# Editing a minibinder against an Lrp/AsnC family regulator

The target was an Lrp/AsnC family transcriptional regulator from Pseudomonadota, possibly a single domain of it.

Target sequence: MELDRTDHRILKVLQLDGRISNRDLAERVALSPSACLKRVKRLEQTGVICRYLAELDLGRVRNSVTVFAEVTLKRHQVADFVAFEAELAAIPEVIEACQISGRFDFLVTFVCRDIDHYRELSDGLLDSGSGVSTIASNIRMKVSKAFAGYPLA

Starting design: MKIEPRIEGNTLIAEISELKSDREWYRGAREAAKVFAPILAALYDAGYERSRAAADPEDGRLEIEVRPRRRQ

Folding the sequences together gives this model.
Amino acid sequence: MELDRTDHRILKVLQLDGRISNRDLAERVALSPSACLKRVKRLEQTGVICRYLAELDLGRVRNSVTVFAEVTLKRHQVADFVAFEAELAAIPEVIEACQISGRFDFLVTFVCRDIDHYRELSDGLLDSGSGVSTIASNIRMKVSKAFAGYPLA
Amino acid sequence: MKIEPRIEGNTLIAEISELKSDREWYRGAREAAKVFAPILAALYDAGYERSRAAADPEDGRLEIEVRPRRRQ
């Protein structure tokens, strides 16, 4: 399956405005409403568009702290990575995580009520026999640039 | 505490019930992860990857969904 320039234009708009009407989207990308709808449906059906989400200003909802945890495991077999990933899946405060090709193994993003809450969770990972060797914690102080979509043509 | 793992389609599900505290969730969920880890490792070897995970301590539920890996 291959995406063309018009598909990229549709995605560029939709990634920032998922509630745009098909009529307005079609106008922005210079398509008829029927052609636009057909393309959007295909992008959804093929999984290029996997889901629509609302972006929250969490500070207006609750007190929170965001921590970027640099996690190093004791062992580095595939099974050790998979086991750690399964443990992360069980922690709702972990909102994302990825394996890193660098000085540590995982970069894990926590969103917690406060620092004490974060410390409880991170200490739990260290204490659990989970295979975690070290955790270096980096408290997010300021968002200098928020996600504003992927650079698409 | 009671842990009931199962598989539905592409999703590994653990129901964790009879919790006495919120702290018991993390202990029960870690036990479920130990059960899931070898299964997830076998799925990884078979060309699958984790696509979604949801933990709901209030409903006592952990879900891990897998999907075929995209080849690059």

All structures and changes in binding described here were computed, and none was measured in the lab.

## 1. A53R and L62W

With A53R and L62W, predicted binding fell sharply. On neighbouring binder strands, A53 had rested against the target's A89, and L62 against its A89 and A90. The variant could not be placed reliably on the target. Target alanines let a partner come very close, so either larger side chain may have held the sheet away.

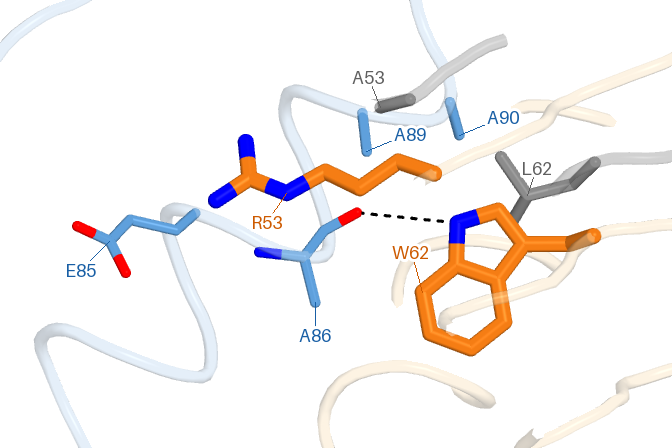
Close-up of A53R and L62W near the target's E85, A86, A89 and A90, with old side chains gray, new ones orange and target residues blue. Each close-up shows one of several predicted models, with close polar atoms joined by dashes; only those that persist from model to model count as bonds in the text.

## 2. R23N and Y26W

After R23N and Y26W, the binder was predicted to hold the target far more loosely than the starting design did. In the binder's helix, R23 had formed a salt bridge with the target's E120, while Y26 hydrogen-bonded to its E93 and lay against L121. Asparagine lacks the charge and tryptophan the hydroxyl, but with no dependable model of the complex, I could not tell which mattered.

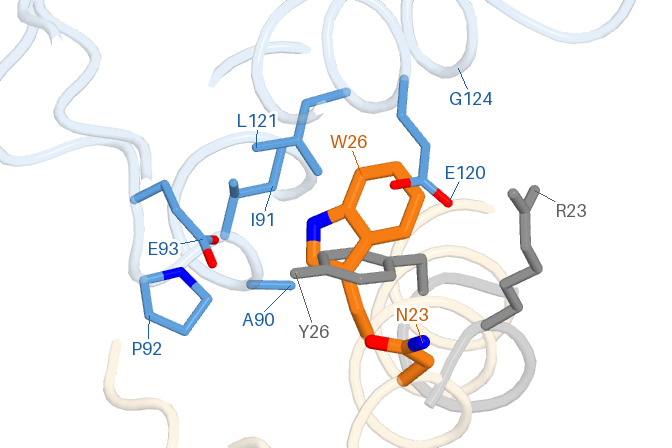
R23N and Y26W, with target residues including E93, E120 and L121.

## 3. A53T and A55E

The variant with A53T and A55E was modelled as a severely compromised binder. These strand alanines had covered the target's A89, A90 and P92, and no convincing arrangement emerged without them. Threonine adds a branch near the backbone and glutamate brings charge to a nonpolar patch, so either could have spoiled the fit.

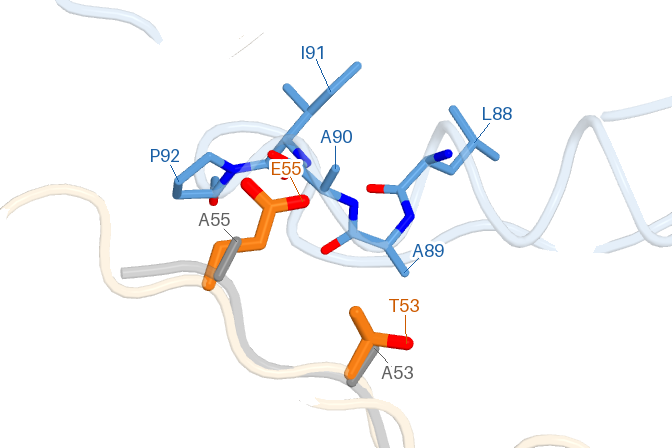
A53T and A55E laid onto the earlier design's pose, beside target residues L88 to P92.

## 4. A53I and I64M

Predicted binding went down with A53I and I64M. The binder's A53 and I64 had both touched the target's A89, with I64 also reaching A86. How the variant docked was uncertain. Both replacements are hydrophobic, which suggested that shape mattered here as well as polarity.

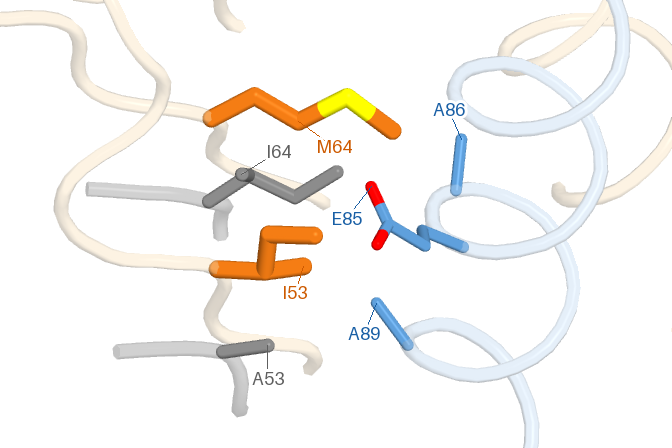
A53I and I64M near the target's E85, A86 and A89.

## 5. D59N and I64L

After D59N and I64L, the modelled grip was about as tight as that of the starting design. Binder loop position 59 made no lasting contact in either form. L64 kept the target's A86 but let go of A89, and the binder's R30 gained a hydrogen bond to the backbone of target G124. These changes may have offset each other, and neither edit was kept.

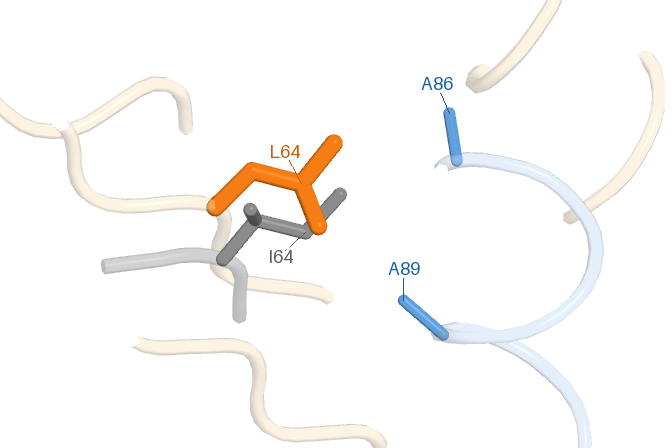
I64L beside the target's A86 and A89.

## 6. A41L

Variant A41L behaved as an improved binder in the prediction. From the binder's helix, alanine had only grazed the target's V82, whereas leucine settled against V78, A79 and V82. The longer side chain apparently filled spare room over a hydrophobic stretch of target helix, burying more nonpolar surface. This became the best design so far, and A41L was carried forward.

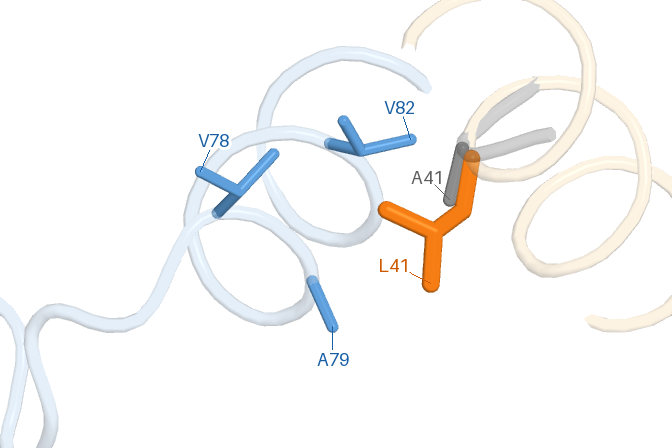
A41L with the target's V78, A79 and V82.

## 7. A37S and A55K

With A37S and A55K, computed binding dropped steeply. The binder's A37 had sat against the target's A83, and its A55 against A90 and P92. The variant found no well-defined position on the target. Both edits put polar groups into close nonpolar contacts, where shedding water would probably be costly.

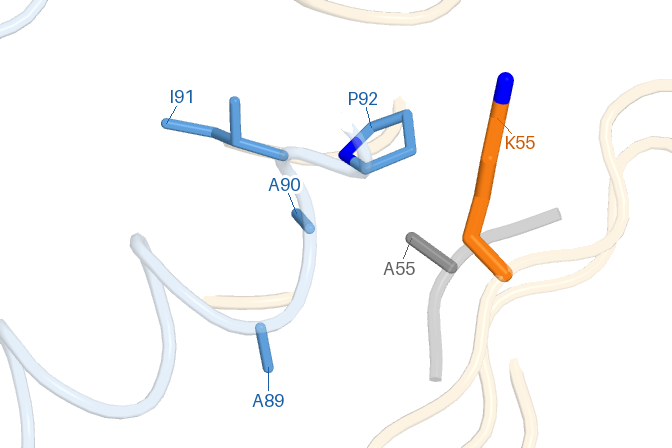
A55K near target residues A89 to P92.

## 8. A33L and P57L

After A33L and P57L, the binder was expected to hold on much more loosely than the best design so far. L33 reached the target's E87 as well as the original partner, A86, and loop residue L57 stayed on P92. The binder's Y26 picked up target I91, and its Y44 picked up V82.

However, the binder's A37 left target A83, and L41 came off V78 and V82. My reading was that the bulk at 33 propped the helices apart, although P57L, which frees the loop backbone, could have contributed.

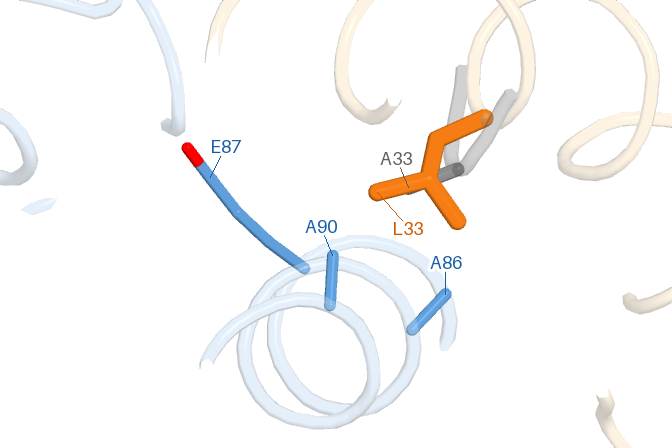
A33L beside the target's A86, E87 and A90.

## 9. Y26R and R71P

The variant with Y26R and R71P was predicted to be a better binder. Y26 had hydrogen-bonded to the target's E93 and leaned on L121, whereas R26 formed a salt bridge with E93. The gain came even though the binder's R23 lost its bridge to target E120 and I64 slipped off A86.

Position 71, in the binder's tail, had no stable target contact before or after. The new charge pair was therefore the likelier cause, though it was not tested alone. Both edits were carried forward.

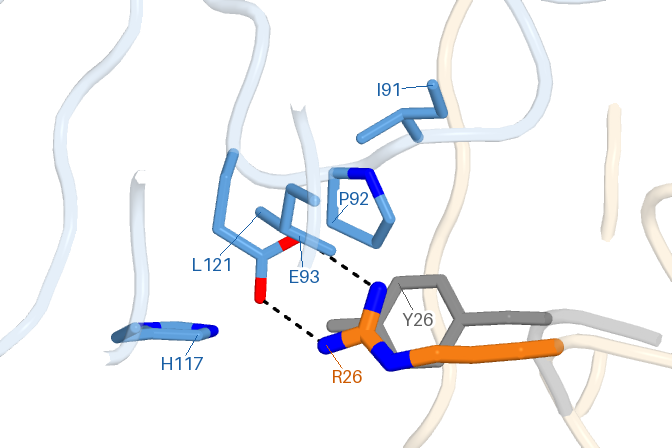
Y26R with target residues including E93, H117 and L121.

## 10. A33D and A55M

Predicted binding fell a long way with A33D and A55M. The binder's alanines had faced the target's A86 and its A90 and P92, respectively, and the variant gave no trustworthy complex. Aspartate would bring negative charge close to target E87, while methionine might simply be too long for the space at 55.

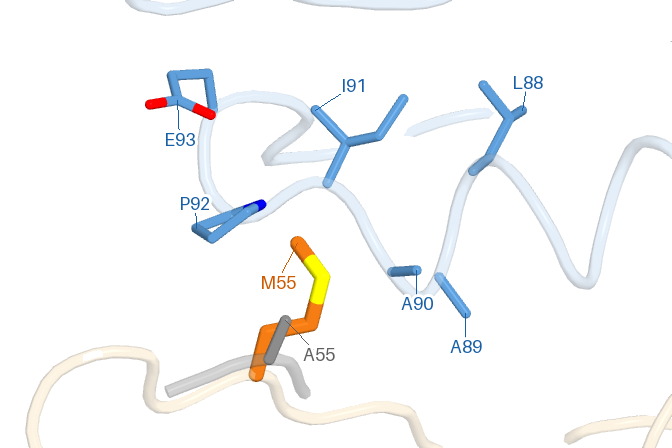
A55M laid onto the earlier design's pose, near target residues L88 to E93.

## 11. A29T and A55V

After A29T and A55V, the predicted hold was far weaker than that of the best design so far. T29, in the binder's helix, brushed the target's A90 just as alanine had, and V55 still met A90 and P92. These contacts did not explain the loss. Branching near the backbone might have strained the fit at either position.

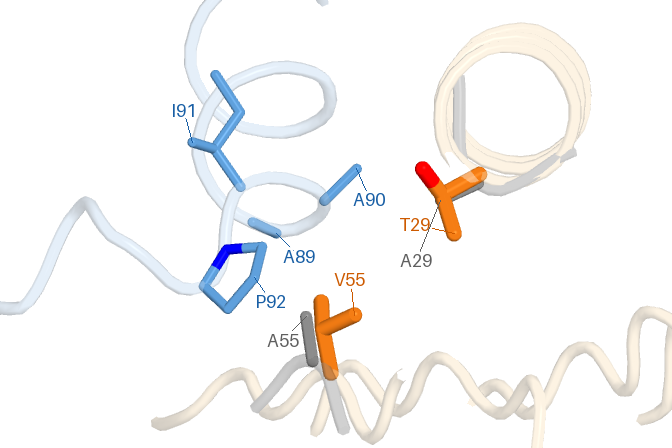
A29T and A55V beside target residues A89 to P92.

## 12. A54L

Variant A54L was computed to bind about as well as the best design so far. The binder's A54 had only skimmed the target's A89, and leucine made no consistent contact, while binder L62 also lost touch with A89. Side chains alternate faces along a strand, so with 53 and 55 facing the target, 54 probably pointed away. The edit was not kept.

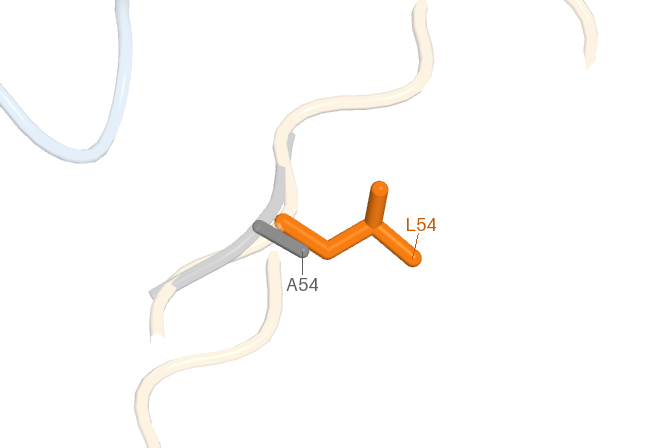
A54L, with no target residue close enough to be drawn.

## 13. A33G and A37N

With A33G and A37N, modelled binding declined. Glycine gave up the contact that the binder's A33 had made with the target's A86, while N37 remained on A83. The binder's W25 gained a hydrogen bond to the backbone of target A90, but R26 lost its bridge to E93 and L41 left V82. Removing a methyl group at one position and adding a polar amide a turn away may have unsettled the helix.

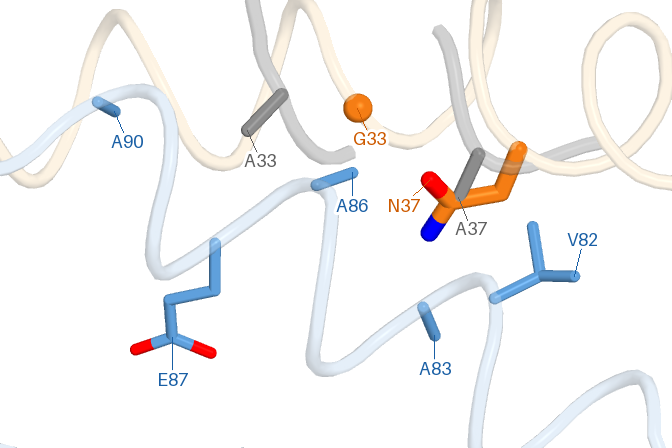
A33G and A37N with target residues including V82, A83 and A86.

## 14. R50I and A53S

After R50I and A53S, the binder was predicted to hold on more tightly than the best design so far. On the binder's strand, R50 had lain against the target's E85, which I50 hardly reached. S53 kept alanine's contact with target A89, and the binder's L40 gained one with A86.

Serine is small and unbranched, unlike the arginine, threonine and isoleucine tried at 53, and may have allowed closer seating. The credit could not be divided between the edits, and both were carried forward.

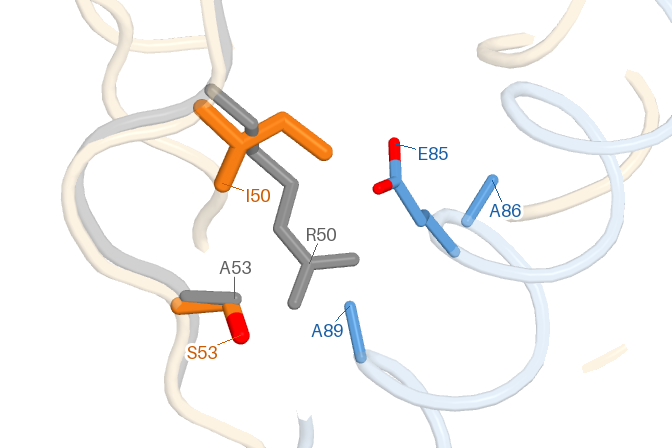
R50I and A53S near the target's E85, A86 and A89.

## 15. W25L and A54E

The variant with W25L and A54E came out of the prediction as a much poorer binder. W25, in the binder's helix, had packed against the target's P92, and leucine lost that contact. E54, like alanine, only glanced off target A89. Aromatic rings stack well on proline and position 54 had tolerated leucine, so I suspected W25L, though the new charge could not be excluded.

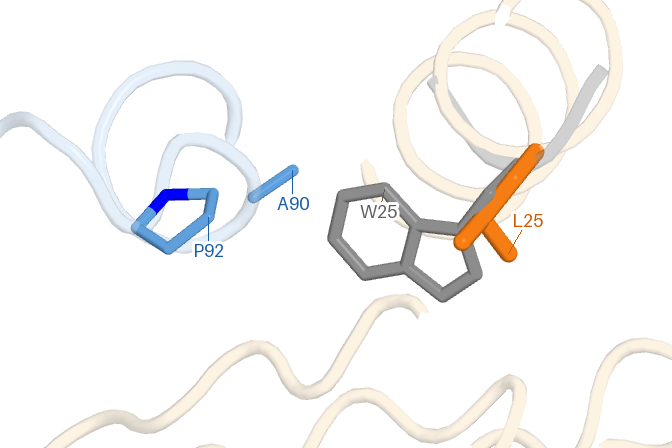
W25L beside the target's A90 and P92.

## 16. A55P

Predicted binding stayed put with A55P. Proline retained the target's A90 and P92 and added I91. Elsewhere, the binder's I50 settled onto target E85 and L62 left A89. Proline's compact ring folds back onto the backbone, which may explain why it was tolerated when variants with glutamate, lysine, methionine or valine here had fared badly. The edit was not kept.

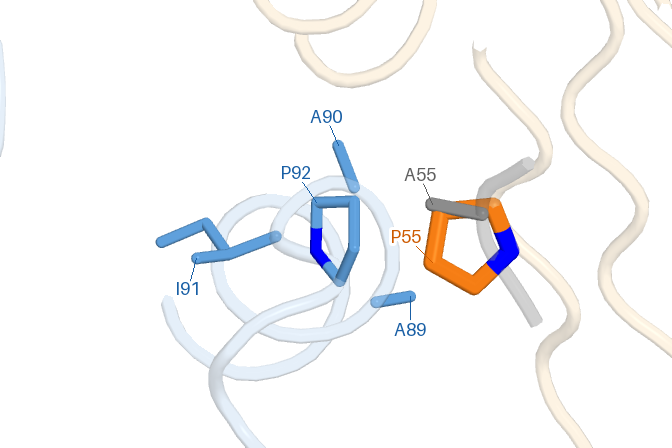
A55P with target residues A89 to P92.

## 17. L41M

After L41M, the computed hold was about as tight as that of the best design so far. Methionine covered the target's V78, A79 and V82, just as leucine had. This patch seemed to need hydrophobic reach more than one exact shape. Leucine was retained.

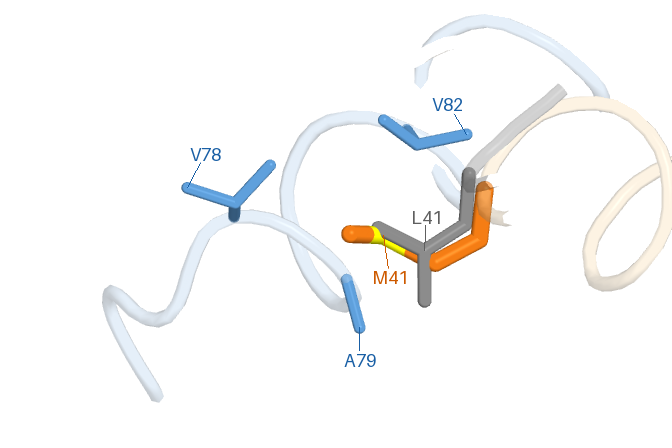
L41M with the target's V78, A79 and V82.

## 18. A29Y

Variant A29Y was modelled as a weaker binder. Tyrosine packed against the target's A90, which the binder's A29 had scarcely touched, so the contacts alone did not account for the decline. The ring may have crowded a closely fitted region, and the edit was dropped.

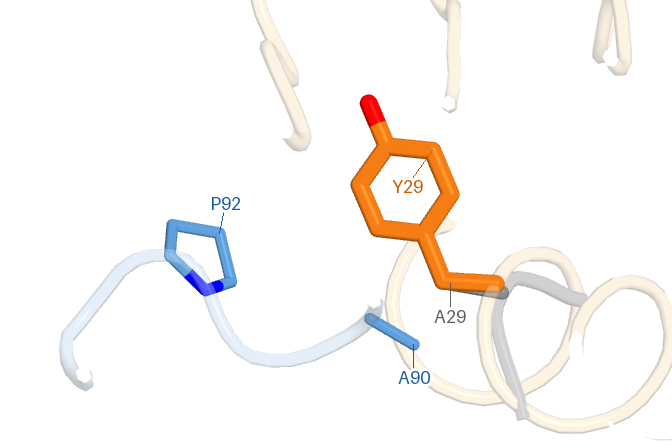
A29Y beside the target's A90 and P92.

## The best design and what the target wants

The best design was variant 14, carrying Y26R, A41L, R50I, A53S and R71P. It was predicted to bind far better than the starting design, with a confidently modelled interface.

Final design: MKIEPRIEGNTLIAEISELKSDREWRRGAREAAKVFAPILLALYDAGYEISRSAADPEDGRLEIEVRPRRPQ

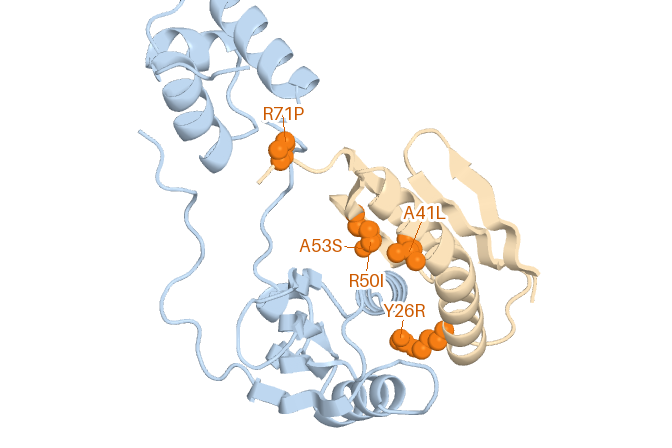
The whole final complex, with the target pale blue, the binder pale orange and side chains that differ from the start as orange spheres.

The predictions favored a close, largely nonpolar fit along the target from V78 to P92, with small binder residues in the middle. Alanines at 33 and 37 met the target's A86 and A83, serine or alanine at 53 met A89, and alanine or proline at 55 covered A90 and P92. Alanine was also preferred at 29.

Larger hydrophobic side chains belonged around this centre. The clearest case was leucine or methionine at binder position 41, over the target's V78, A79 and V82. The binder's Y44 lay on target V78, L40 on A86, L62 and I64 on A89, and W25 and P57 on P92. At the edge, the favored design paired binder R26 with target E93.

The predictions argued against bulk at 29, against long, branched or charged side chains at 33, 53 and 55, against polar residues at 37, and against removing the methyl at 33 or the ring at 25. Most of these warnings came from paired edits, so they are less certain individually than the preference for a sizeable hydrophobic side chain at 41.